Changing a nanobody against a DUF4258 protein, one swap at a time

The target was a DUF4258 domain-containing protein from Actinomycetes, and the sequence used may be just one domain of it.

Target sequence: MRIHLGLVTATPSVERKLRSKHRGLTLADVRAAIQWPAVCASAWDDHPEYGRRLMAIGNDGRGEIVCYLTPIPYWDEDADTWALRTAWRL

Starting nanobody: QVQLVESGGGLVQAGGSLRLSCTASGRTSHIEGMAWFRQAPGKEREFLATVMWHSGFTYYMDSVKGRFTISRDKGKNTVYLQMDSLKPEDTAVYYCTAYVDDPDAVEYWGQGTQVTVSS

Predicted structure:
């Protein structure tokens, strides 16, 4: 039962948040850490307000990045494409 | 506007144990996870372990896996780091951090607690 992060996407709003509030983090950094063929650790998280999200932690060559994502479409846990919601460099 | 207070540091002999605590106060409702870092003199800050706040999922760096255990108590807004089999190379200032998904959030850090492991 393997989660496959084939394509990680982000809205311009999410990219702006990461750049301005998360120490200059970029979608490219996140992709390097968690998007296939990168190897990352992942687990489902049932947030009390936001619902079910996938947590993923990977390394982009500079250190660990922790991310929360939702599949596209949101009900498809076998999705190839995922929407980035937020991320932090650890 | 999250405040983090670490405690539990001190001097310990090699092979000994310490338990660090970090309590969050203020606007804690948007905490997504908490983590421990350390910084030894002249070295860069090193990530050690994190716990996801809602699921309780834990992740450890290899350097501490099997020796350190992170845990949290959501009711007390507290994260712990149980450190066993301590080595002189574990000597550092240990920092707690929280990652918060808030549009106005900045990075939140404690002031640190010194851990000194003597041989």

The site centred on a face of the target's strands, including M55, V66, Y68 and W88, with L90 at the end of the chain. Around it lay an acidic stretch from D45 to E49 and a basic patch made of K17, K21 and R23. Numbering is sequential along each chain and follows no antibody scheme. All structures and outcomes here were computed from models of the interface, and none was measured.

1. The predicted affinity conferred by V106G, in CDR3, exceeded that of the starting design. The valine had made no steady contact with the target, and the glycine only grazed the target's K21, H22 and W88. With so little new contact, the gain may have come from shedding bulk or letting the loop bend more freely. This variant became the running best.

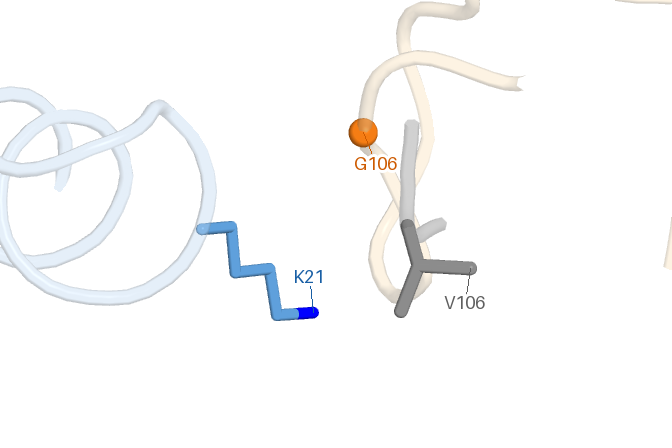
V106G near the target's K21, with the old side chain in gray, the new one in orange and target residues in blue. Only one of the repeated predictions is pictured each time, with dashes for its possible hydrogen bonds; some don't hold up in repeat predictions, and the text doesn't count them.

2. The modelled effect of S55D, in CDR2, on binding was strongly negative. The serine had formed a backbone hydrogen bond with the target's D45, whereas the aspartate variant could not be placed reliably on the target. Putting a negative charge beside an acidic residue may have contributed.

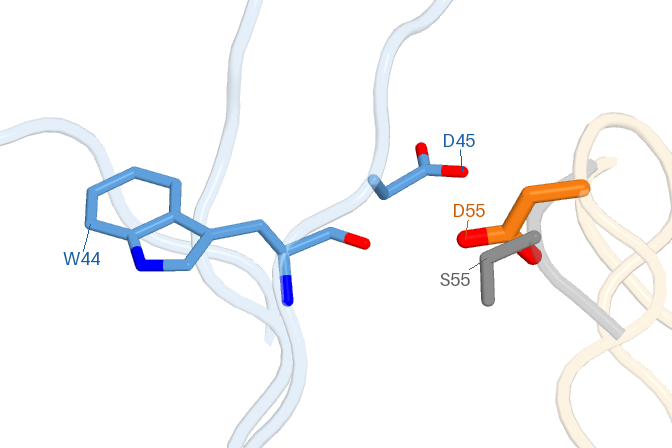
S55D with the target's W44 and D45.

3. With H54N, also in CDR2, the binder was predicted to hold the target much more strongly. The histidine had rested against the target's H47 and P48. The asparagine kept touching H47 and hydrogen-bonded to both the target's D45 and the backbone of D46. A short, neutral amide can donate hydrogen bonds to acidic groups without being repelled, which probably suited this edge of the site. Elsewhere, binder T50 reached the target's L90 and binder M52 reached its W88. The swap was carried forward.

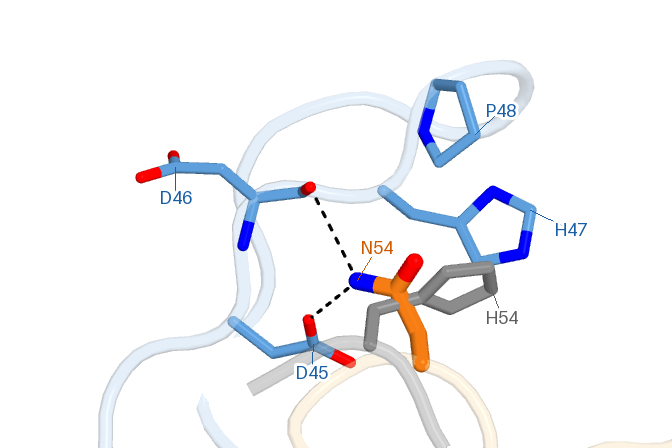
H54N with the target's D45, D46, H47 and P48.

4. S55N was likely a large setback for binding. In the running best, this CDR2 serine only brushed the target's D45. The asparagine lay against D45 and added hydrogen bonds there and to the backbone of the target's W44. However, binder T50 lost the target's L90 and binder M52 lost its Y68, so the local bonds may have come at the cost of the wider fit.

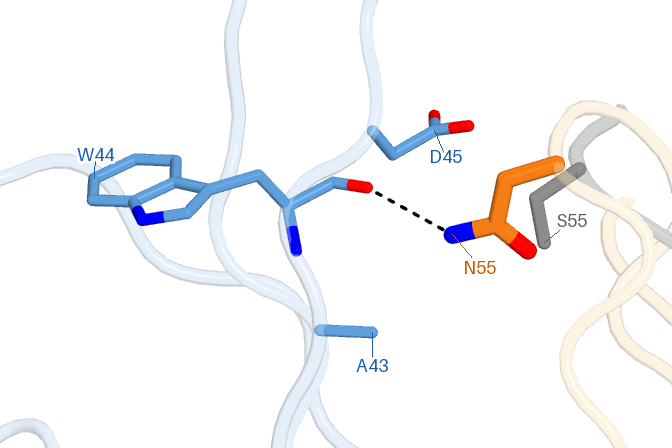
S55N with the target's A43, W44 and D45.

5. The computed affinity conferred by T50P, in CDR2, trailed far behind that of the running best. The threonine had sat against the target's L90, and with proline no dependable complex emerged. Proline restricts the backbone and lacks an amide hydrogen, so it may have distorted the strand leading into the loop.

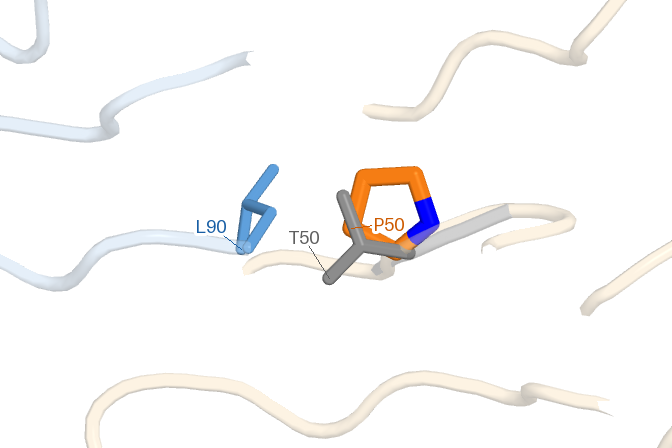
T50P with the target's L90.

6. The predicted effect of M52Y, in CDR2, on binding was negative. The methionine had nestled among the target's M55, V66, Y68 and W88. Tyrosine hydrogen-bonded to the backbone of the target's A56 and C67 but gave up W88, while binder N54 lost its snug fit against the target's D45. A flexible chain seemed to fill this hydrophobic patch better than a rigid ring.

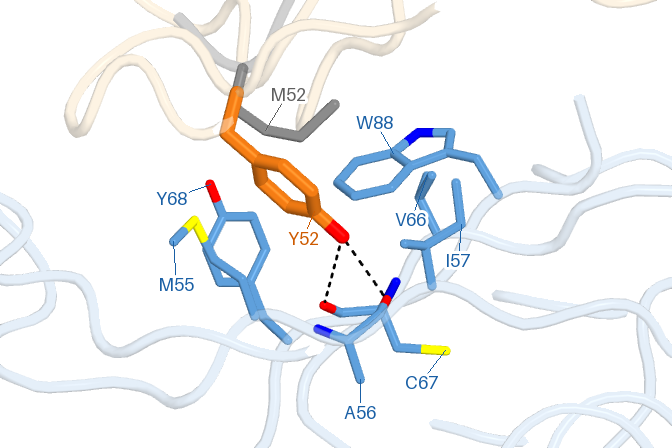
M52Y with the target's M55, A56, V66, C67, Y68 and W88.

7. Given S55P, the binder was expected to hold the target much less strongly. The proline pressed against the target's D45 and M55, where serine had made little contact. Next door, though, binder N54 lost its hydrogen bonds to the target's D45 and D46. Since aspartate and asparagine had also fared badly here, the small serine probably mattered more for the shape of CDR2 than for anything it touched.

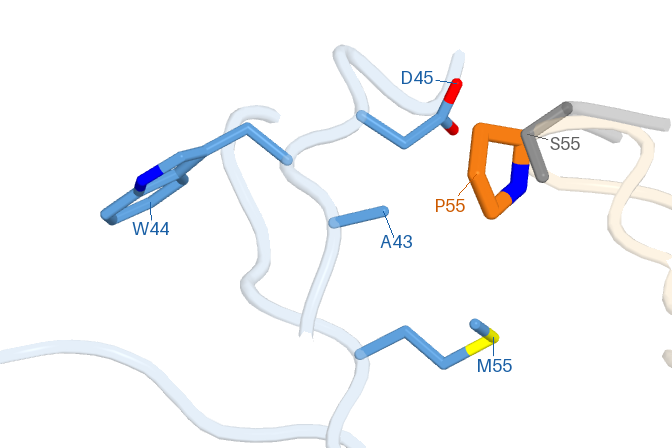
S55P with the target's A43, W44, D45 and M55.

8. H30Y, in CDR1, was likely a major step back in affinity. The histidine had hydrogen-bonded to the target's E49, while the tyrosine merely skimmed the target's Y50. Binder Y99 also lost its hydrogen bonds to the target's H22 and T86. The larger ring apparently could not present a donor to the acidic loop as histidine did.

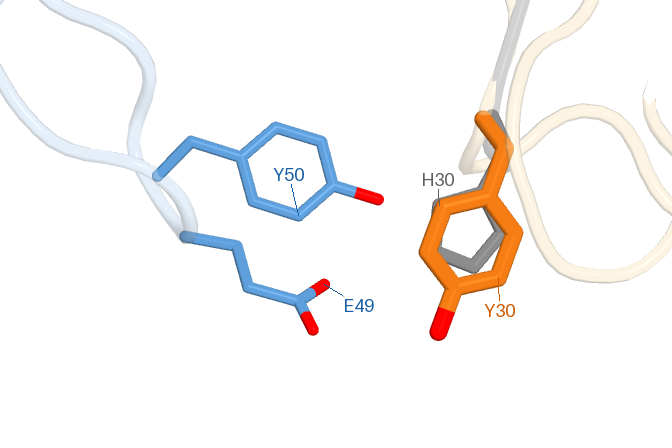
H30Y with the target's E49 and Y50.

9. The modelled affinity conferred by E32D, in CDR1, fell well short of that of the running best. Like the glutamate, the aspartate formed a salt bridge with the target's R53 and touched its W88, and it added contact with the target's Y68. But binder T50, M52 and N54 each lost a contact. Reaching the same arginine with a shorter side chain may have pulled CDR2 out of position.

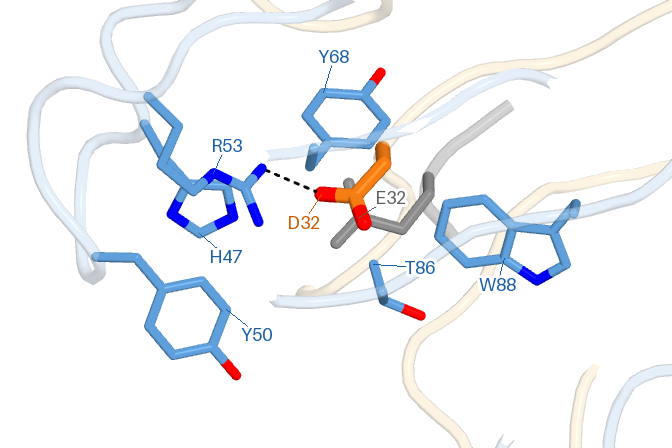
E32D with the target's R53, Y68 and W88.

10. The computed effect of F57S, in CDR2, on binding was sharply negative. The phenylalanine had covered the target's A43, M55 and I57, and the serine variant yielded no trustworthy binding arrangement. A small polar side chain presumably offered this nonpolar surface too little.

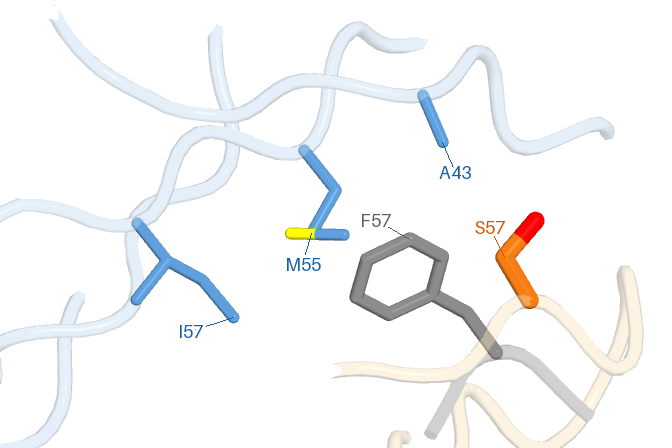
F57S with the target's A43, M55 and I57.

11. With F57P, the binder was predicted to bind far more weakly. Proline still touched the target's A43 and M55 but no longer reached its I57. Binder N54 lost its hydrogen bond to the target's D45, and binder M52 came away from W88. Being nonpolar was apparently not enough, perhaps because proline was both smaller and harder on the backbone.

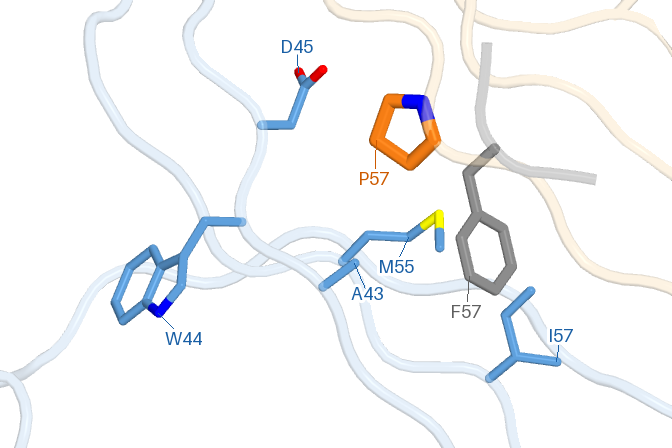
F57P with the target's A43, D45, M55 and I57.

12. N54Q, in CDR2, was likely a severe setback for binding. Glutamine carries the same amide as asparagine on a longer arm, yet it made neither hydrogen bond to the target's D45 and D46. It settled against the target's H47 and P48, much as the original histidine had. The advantage of asparagine therefore seemed to depend on its length as well as its chemistry.

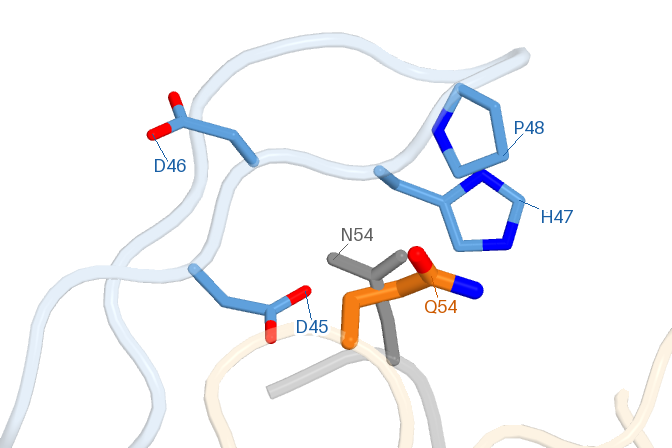
N54Q with the target's D45, D46, H47 and P48.

13. The predicted affinity conferred by A105S, in CDR3, surpassed that of the running best. Alanine had touched only the target's K21. Serine kept that contact, reached the target's K17 and hydrogen-bonded to its H22, a partner that binder Y99 now gave up. A small hydroxyl seemed well matched to this polar patch. Binder H30 also gained the target's Y50, and binder Y99 its L90. This variant became the running best.

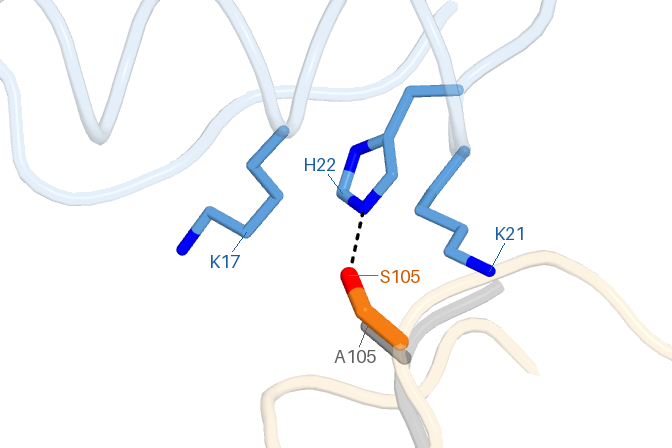
A105S with the target's K17, K21 and H22.

14. The modelled effect of F57D, in CDR2, on binding was negative. Where the phenylalanine had lain against the target's A43 and M55, the aspartate scarcely met them, and binder M52 lost the target's W88. As with serine and proline, losing the broad ring was the likely cost. The contacts did not explain why this drop was milder than those.

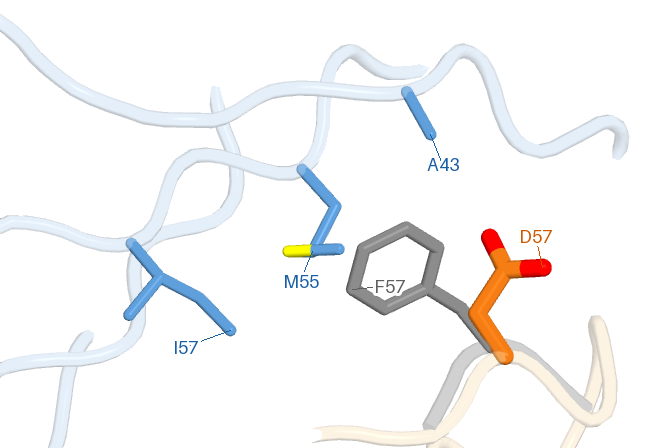
F57D with the target's A43, M55 and I57.

15. Once changed by S105I, in CDR3, the binder was expected to bind less strongly. Isoleucine lost the serine's hydrogen bond to the target's H22 and its contact with K17, keeping only a glancing touch on K21. Like alanine, it had no polar group to offer, and its branched bulk apparently found nothing useful to fill.

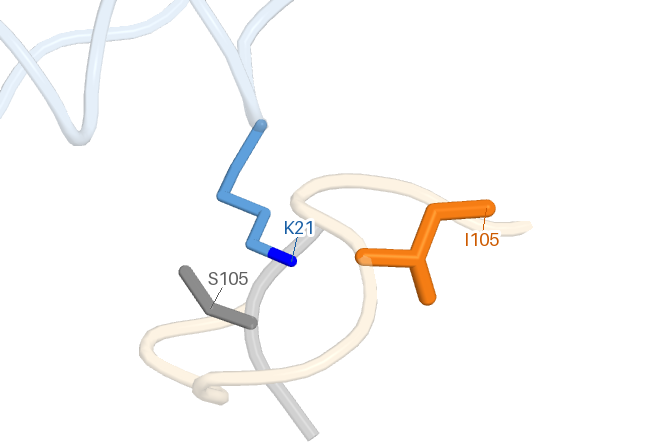
S105I with the target's K21, shown with the old binder laid onto the new pose.

16. G106S, in CDR3, was likely a setback for affinity. Serine engaged the target more than glycine had, touching its H22 and forming hydrogen bonds involving the backbone at its K21 and W88. Meanwhile, binder H30 lost the target's E49 and Y50, and binder M52 lost W88. Glycine had now outdone both valine and serine, suggesting that a side chain here disturbed how the binder sat.

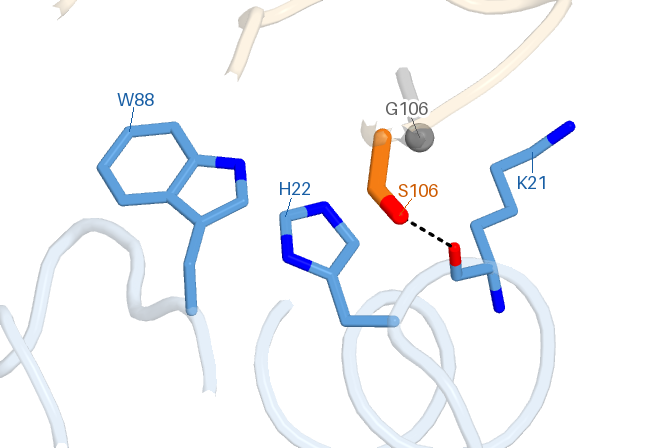
G106S with the target's K21, H22 and W88.

17. The computed affinity conferred by E107W, in CDR3, lagged far behind that of the running best. Tryptophan spread across the target's R23, W88, R89 and L90, but gave up the glutamate's salt bridge with R23. Binder S105 also lost the target's K17, and binder M52 lost W88. The extra surface apparently could not repay the missing charge pair and the shifts around it.

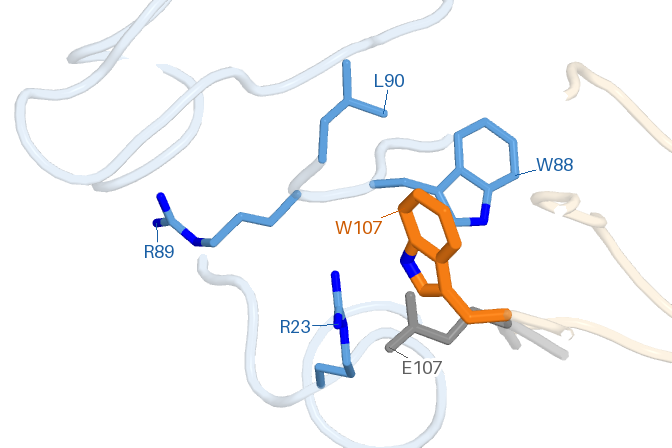
E107W with the target's R23, W88, R89 and L90.

The best design overall was variant 13, which combined V106G, H54N and A105S. It was predicted to bind far better than the starting nanobody, with a confidently modelled interface.

Final sequence: QVQLVESGGGLVQAGGSLRLSCTASGRTSHIEGMAWFRQAPGKEREFLATVMWNSGFTYYMDSVKGRFTISRDKGKNTVYLQMDSLKPEDTAVYYCTAYVDDPDSGEYWGQGTQVTVSS

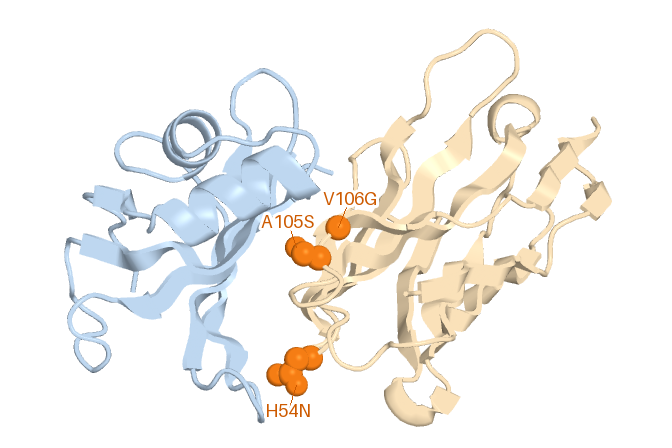
The whole final complex, with the target in pale blue, the binder in pale orange and side chains that differ from the start as orange spheres.

For this target, the predictions favored a hydrophobic centre with precisely sized polar groups around it. In the centre, that meant a flexible methionine at binder position 52 against the target's M55, V66, Y68 and W88, and an aromatic ring at binder position 57 over its A43 and M55. Binder F37, F47, T50 and Y99 gathered around the target's L90, though of these only T50 was varied.

On the acidic side, the models preferred well-placed hydrogen-bond donors: binder N54 for the target's D45 and D46, and binder H30 for its E49, with a small serine kept at binder position 55. The target's basic residues were met by acids, with binder E32 pairing with R53, binder E107 with R23, and the untested binder D101 and D102 with K17. Near the target's K21 and H22, the binder did best with serine at 105 and glycine at 106.

The predictions argued against proline at the CDR2 positions tried, replacing the binder's S55 or F57, changing the reach of its E32 or N54, and trading a salt bridge for bulk. Extra contacts at the swapped residue often accompanied weaker predicted binding, so a swap was best judged by how the whole interface responded.